A glutamine in a helical stretch of the target, an antibiotic biosynthesis monooxygenase from Actinomycetota, was surrounded by side chains of the starting nanobody (VHH) binder. All structures and binding effects described here came from computation, not experiment.

Target sequence: MIVRFWEARVAPGRLDEAVDWVHAHVLEMANQQGALRTELFTADADEATNNPARIVVLMRWAKKSAYLDPVIDTVAIERAHGWDFQSHG

Starting binder sequence: QVQLQESGGGLVQAGGSLRLSCAASGSTENIYSMGWYRQAPGKLRELVAAIPNRGITYYADSVKGRFTISRDNAKNTVYLQMNSLKAEDTAVYYCNALTPLGGKFKPYWGQGTQVTVSS

Folding the sequences together gives this model.
Amino acid sequence: MIVRFWEARVAPGRLDEAVDWVHAHVLEMANQQGALRTELFTADADEATNNPARIVVLMRWAKKSAYLDPVIDTVAIERAHGWDFQSHG
Amino acid sequence: QVQLQESGGGLVQAGGSLRLSCAASGSTENIYSMGWYRQAPGKLRELVAAIPNRGITYYADSVKGRFTISRDNAKNTVYLQMNSLKAEDTAVYYCNALTPLGGKFKPYWGQGTQVTVSS
């Protein structure tokens, strides 16, 4: 089983807007691409570490050869990246 | 470019059935997943059912056992058979197609078809 970890940096003050966009274009469209399970997580900005707010979507796949990440077309998201992991558990 | 045209919406009594159709045209050879979303007044658009080229068919929990998505590849058309309709199924239903773009995906949307379920 493959787990994809998709993470986005959120623009200052736009977390709620970014969550709505990510739910619609990442979480639901991962399901449209055949994901077995999807979960969405948020983290607030942390000034002490100079980290922006973040959104993570975890996607579980039996096989992932056809999956693609979305084109980002919202100002609420500054950057996004994804990585695939093999599940051992 | 991909164009999507929905049809089959209308008014139906609770417990009734409708079949939605979505015909894709244009550069359709790169479509790798098609699906149906719906949007009720005052709510966000939500995924109802999807049929990827490879992988499992998806249904939202609220429609499992009542709705069936299917595809006719020869016609580039996806269907949504909606049975046992309930008032909460009232929404505009949108067809969606995903295509590759630069190593990512781009969604295409139809104009929508209204489904109204009367009690």

Residues were numbered sequentially along each chain, not by an antibody scheme. The target's glutamine, Gln32, hydrogen-bonded with binder Ser33, Tyr37 and Asn96. Target Met29 and Gln33 lay nearby, and the loop from Leu68 to Val71 met the binder's CDR3. Each design carried one edit to the reference, the best design up to that point.

## Design 1: Lys104Tyr

Binder Lys104, in CDR3, lay against target Asp69, Pro70 and Val71. Lys104Tyr was predicted to weaken binding greatly. No reliable complex emerged. A rigid ring may fit this loop less well than a flexible chain whose positive charge complements Asp69.

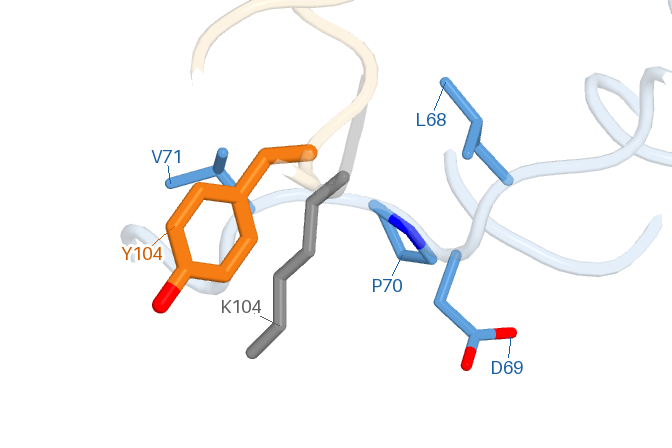
Lys104Tyr overlaid on the reference pose near target Leu68 to Val71, with the old side chain gray, the new one orange and target residues blue. Only one of the repeated predictions is pictured each time, with dashes for its possible hydrogen bonds; some don't hold up in repeat predictions, and the text doesn't count them.

## Design 2: Tyr32Phe

Binder Tyr32, in CDR1, touched target Leu68 and Gln33 and hydrogen-bonded to the latter. Under Tyr32Phe, interaction was predicted to be favored, and this design became the reference. Phenylalanine kept both packing contacts without the hydrogen bond, suggesting that a purely nonpolar ring better suited Leu68.

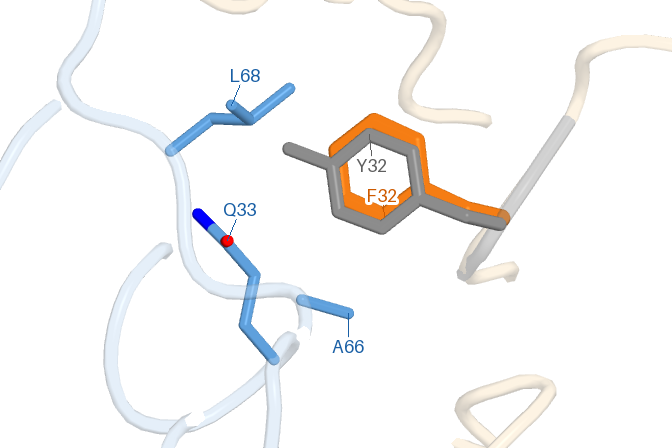
Tyr32Phe beside target Gln33, Ala66 and Leu68.

## Design 3: Lys104Tyr

Lys104Tyr was repeated on the new reference, where the lysine still met target Asp69, Pro70 and Val71. The predicted outcome was a large loss of affinity. The binder again could not be placed reliably, so the CDR1 edit had not made tyrosine acceptable here.

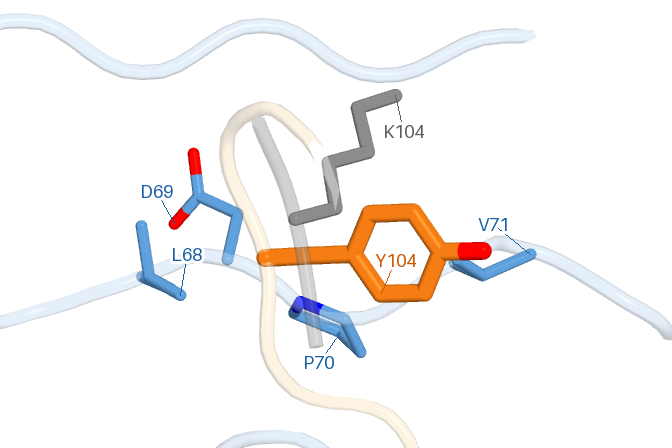
Lys104Tyr overlaid on the reference pose near target Leu68 to Val71.

## Design 4: Pro52Thr

Binder Pro52, in CDR2, rested against target Gln33. The Pro52Thr variant showed reduced predicted binding. Threonine retained that contact, so the contacts did not explain the loss; proline's rigidity may have helped shape CDR2.

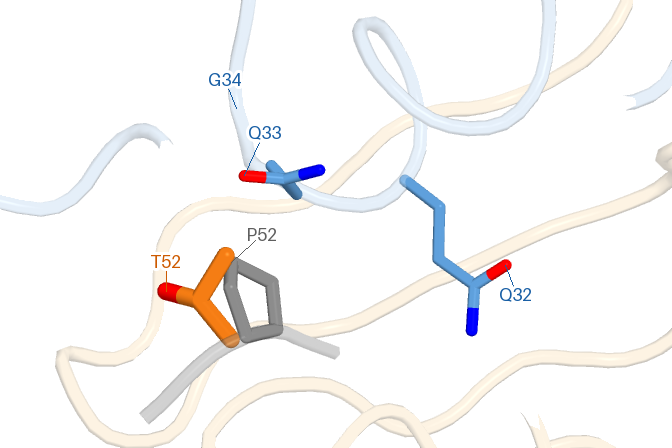
Pro52Thr beside target Gln32, Gln33 and Gly34.

## Design 5: Gly35Thr

Binder Gly35, in CDR1, only grazed target Gln32. Gly35Thr was predicted to weaken binding sharply. The model found no dependable arrangement, possibly because a side chain here crowded the space occupied by Gln32.

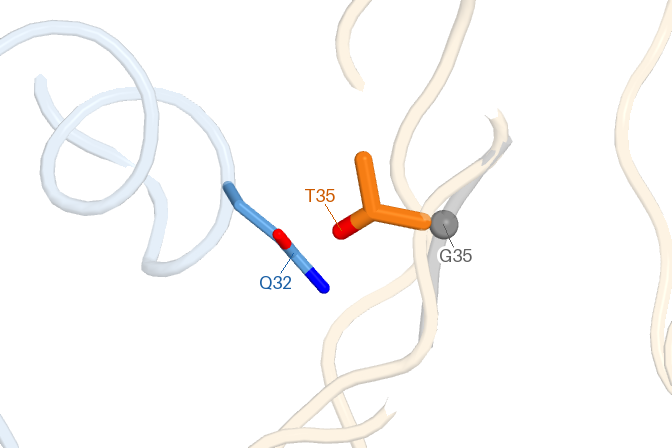
Gly35Thr overlaid on the reference pose near target Gln32.

## Design 6: Leu98Val

Binder Leu98, in CDR3, contacted target Met29, Gln32 and Gln33. Under Leu98Val, interaction was predicted to be strongly disfavored. The complex was too uncertain to interpret. Valine is also hydrophobic, but its branch next to the backbone may have fitted poorly.

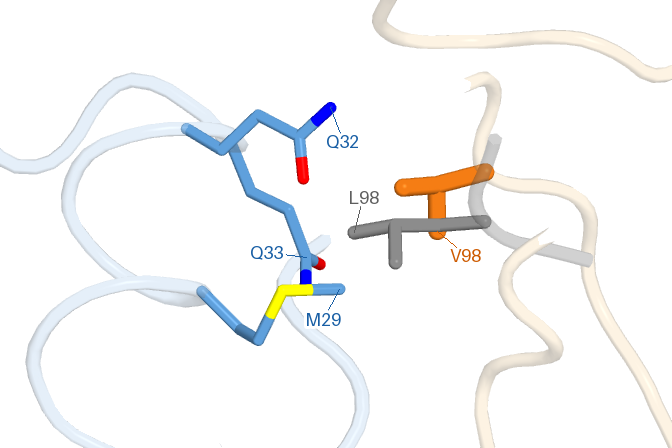
Leu98Val beside target Met29, Gln32 and Gln33.

## Design 7: Gly103Leu

Binder Gly103, in CDR3, made marginal contact with target Leu68. For Gly103Leu, the prediction was a large loss of affinity. No trustworthy binding geometry resulted. Glycine permits backbone angles that other residues resist, and the loop may have relied on them.

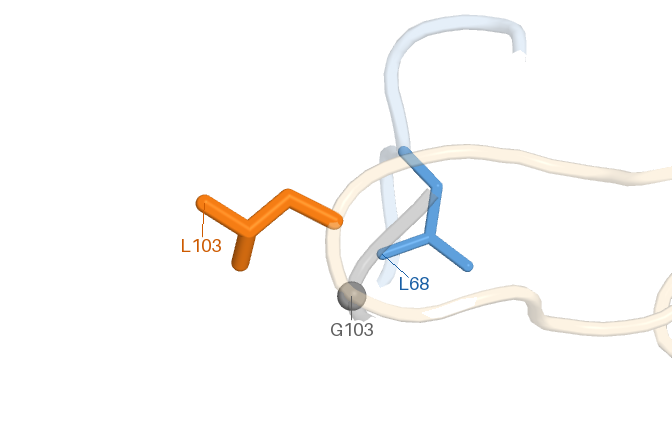
Gly103Leu overlaid on the reference pose near target Leu68.

## Design 8: Leu101Tyr

Binder Leu101, in CDR3, leaned on target Val71. The Leu101Tyr variant showed improved predicted binding and became the reference. Tyrosine kept the contact, and binder Lys106 now reached Val71 as well. The broad ring may have covered the valine better or adjusted the loop around it.

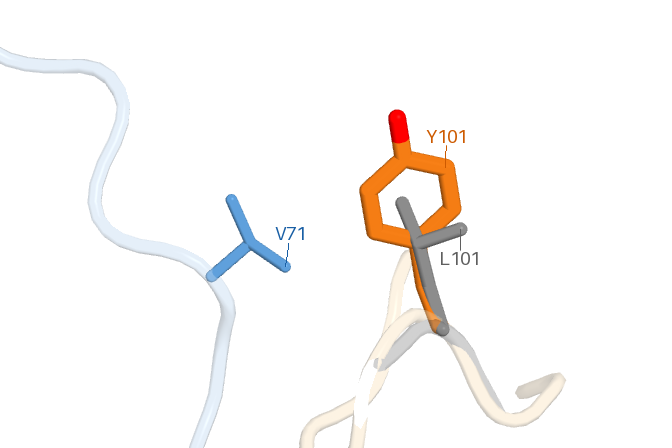
Leu101Tyr beside target Val71.

## Design 9: Gly103Arg

Gly103Arg replaced the binder glycine that skimmed target Leu68. It was predicted to weaken binding, and was not kept. Arginine only brushed Leu68 and Asp69, while binder Pro100 lost its contact with Leu68. As with leucine, adding a side chain probably disturbed the loop.

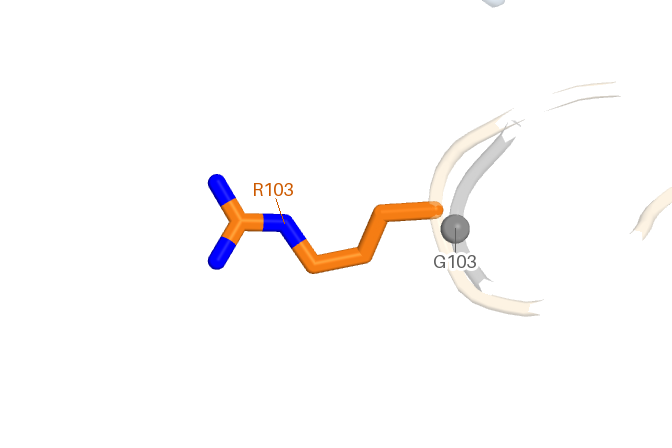
Gly103Arg, with no target residue close enough to be drawn.

## Design 10: Leu98Ala

Leu98Ala shortened the binder side chain lying against target Met29, Gln32 and Gln33. Interaction was predicted to be disfavored. Alanine scarcely reached Met29, and binder Pro100 left target Leu68. Binder Ser33 exchanged its packing and hydrogen bond to the Gln32 backbone for a side-chain bond, while binder Leu44 and Arg45 gained contact with target His23. These gains apparently did not offset the lost packing. Valine had cost more, so size alone could not explain this position.

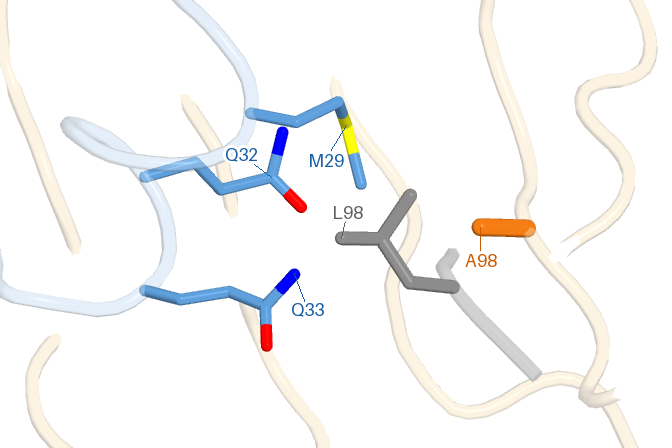
Leu98Ala beside target Met29, Gln32 and Gln33.

## Design 11: Phe105Leu

Binder Phe105, in CDR3, touched target Met29, Gln33, Leu68, Asp69 and Pro70, and formed backbone-to-backbone hydrogen bonds with Asp69 and Val71. The predicted outcome of Phe105Leu was a large gain of affinity, making it the reference.

Leucine kept the backbone bonds and the packing with Met29, Gln33 and Leu68. Binder Leu44 met target His23, the backbone of binder Arg45 hydrogen-bonded to it, and binder Phe32 left Gln33. Binder Ser33 switched as in design 10. The smaller side chain may have let the binder settle closer to the helix. Because the His23 contacts had also appeared with Leu98Ala, they were unlikely to be the whole explanation.

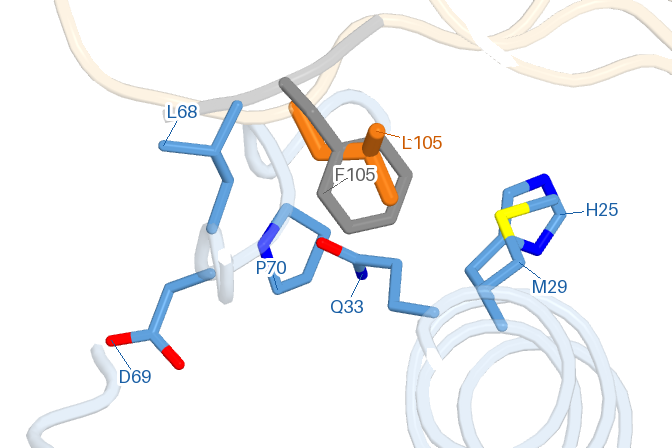
Phe105Leu beside target His25, Met29, Gln33 and Leu68 to Pro70.

## Design 12: Leu105Arg

Binder Leu105 sat among target Met29, Gln33 and Leu68, its backbone bonded to Asp69 and Val71. The Leu105Arg variant showed greatly reduced predicted binding. Its placement was unreliable, probably because a long, charged side chain was ill suited to this largely nonpolar recess.

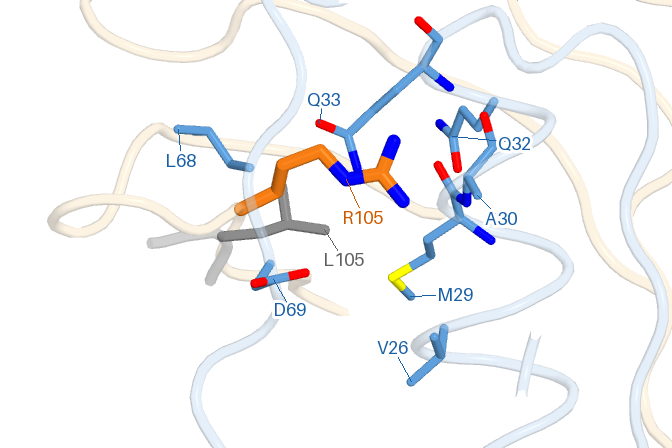
Leu105Arg overlaid on the reference pose near target residues including Met29, Gln33 and Leu68.

## Design 13: Pro107Leu

Binder Pro107, in CDR3, lay against target Met29. Pro107Leu was predicted to weaken binding severely. No credible complex was obtained. Proline may have supplied both a compact surface for Met29 and a backbone restraint that leucine could not.

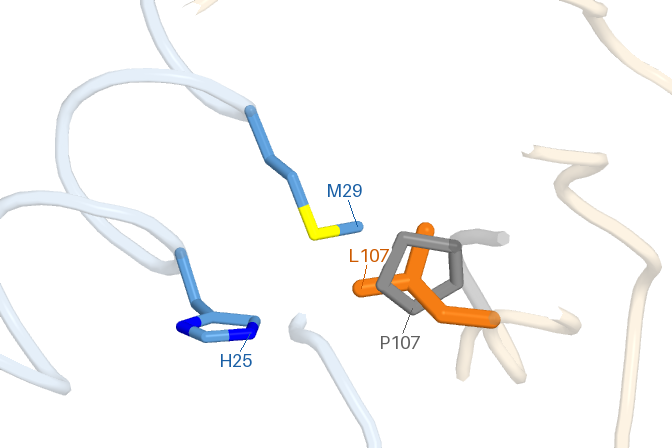
Pro107Leu beside target His25 and Met29.

## Design 14: Ser33Phe

Binder Ser33, in CDR1, hydrogen-bonded to target Gln32. Under Ser33Phe, interaction was predicted to be heavily disfavored. The binder's position was left uncertain. Phenylalanine lacks the hydroxyl for that bond and was probably too bulky for the space.

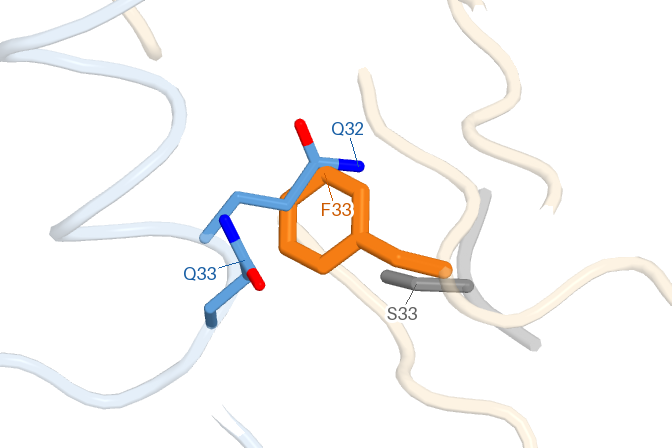
Ser33Phe overlaid on the reference pose near target Gln32 and Gln33.

## Design 15: Asn96Lys

Binder Asn96, in CDR3, also hydrogen-bonded to target Gln32. For Asn96Lys, the prediction was a large loss of affinity. The model gave no convincing arrangement. Lysine is longer and charged, and probably could not reproduce the pairing between the amides.

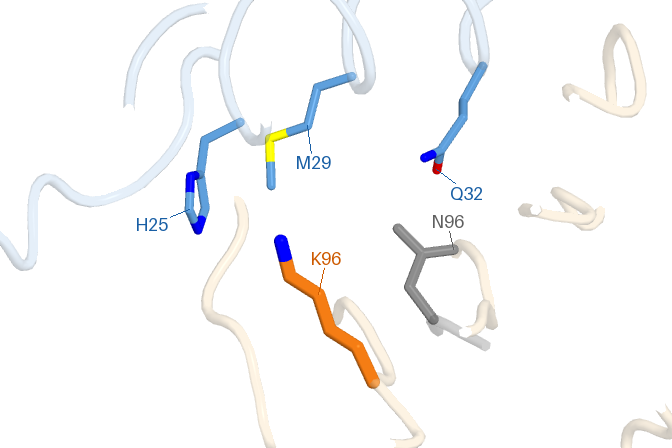
Asn96Lys beside target His25, Met29 and Gln32.

## Design 16: Gly35Asn

Gly35Asn added a polar side chain where the binder just reached target Gln32. The variant showed much reduced predicted binding. As with threonine, no dependable complex emerged, suggesting that room mattered more here than another potential hydrogen-bond partner.

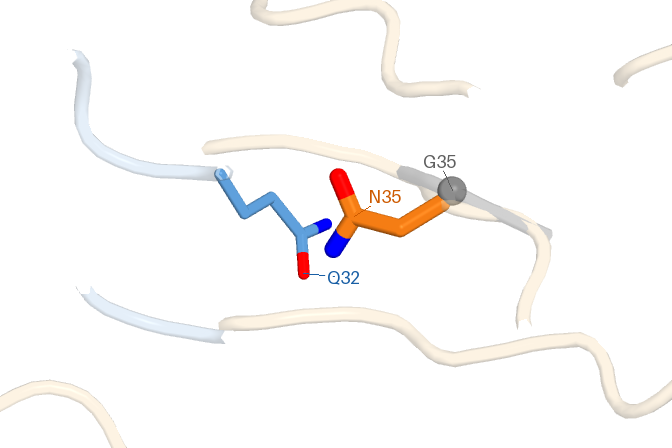
Gly35Asn overlaid on the reference pose near target Gln32.

## Design 17: Asn96Ala

Asn96Ala removed the binder amide that hydrogen-bonded to target Gln32. It was predicted to weaken binding greatly. Alanine made only faint contact with Gln32, and binder Leu105 lost touch with target Gln33. With both a longer and a shorter residue faring poorly, the hydrogen bond itself appeared important.

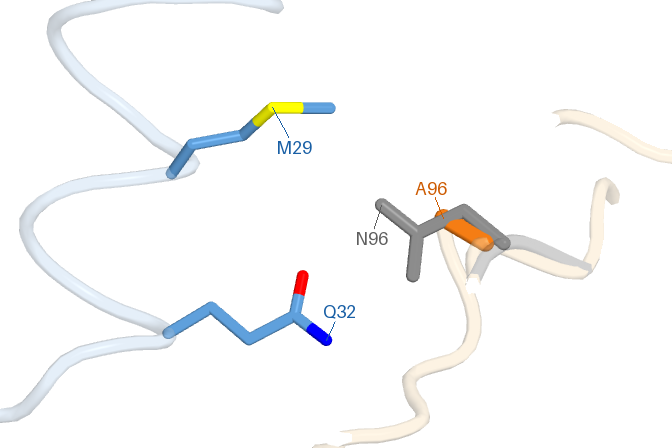
Asn96Ala beside target Met29 and Gln32.

## Design 18: Leu98Met

Binder Leu98 contacted target Met29 and Gln32 in the reference. Under Leu98Met, interaction was predicted to be strongly disfavored. No reliable geometry was found. Together with valine and alanine, this suggested a need for leucine's particular shape beyond hydrophobicity alone.

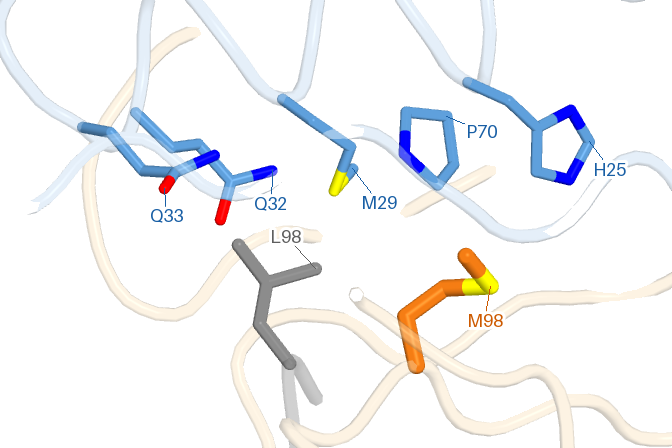
Leu98Met beside target His25, Met29, Gln32, Gln33 and Pro70.

## Overall result and requirements of the site

Design 11 was the best overall, combining Tyr32Phe, Leu101Tyr and Phe105Leu. Its interface was modelled with confidence, and its predicted binding was far better than that of the starting design.

Final binder sequence: QVQLQESGGGLVQAGGSLRLSCAASGSTENIFSMGWYRQAPGKLRELVAAIPNRGITYYADSVKGRFTISRDNAKNTVYLQMNSLKAEDTAVYYCNALTPYGGKLKPYWGQGTQVTVSS

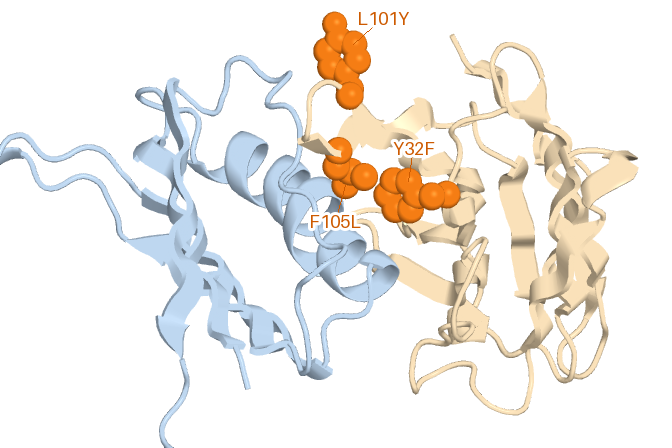
The whole final complex, with the target pale blue, the binder pale orange and side chains that differ from the start as orange spheres.

Around target Gln32, the predictions favored small polar partners at binder Ser33 and Asn96, with Gly35 leaving room. For target Met29, they favored binder Leu98, Leu105 and Pro107, with Leu105 also bonding through its backbone to the target loop. Along that loop, they favored a nonpolar ring at binder position 32, lysine at 104 and tyrosine at 101, although Tyr101 was not among the final model's main contacts. Binder framework residues Tyr37, Leu44, Arg45, Leu47 and Trp109 covered the helical surface from target Asp20 to Gln32, but were never edited.

The predictions argued against side chains at binder Gly35 or Gly103, bulk at 33, a ring at 104, charge at 105, and replacing Pro52, Asn96, Leu98 or Pro107. Overall, they favored preserving the hydrogen bonds to target Gln32 while refining the fit against the target's nonpolar side chains.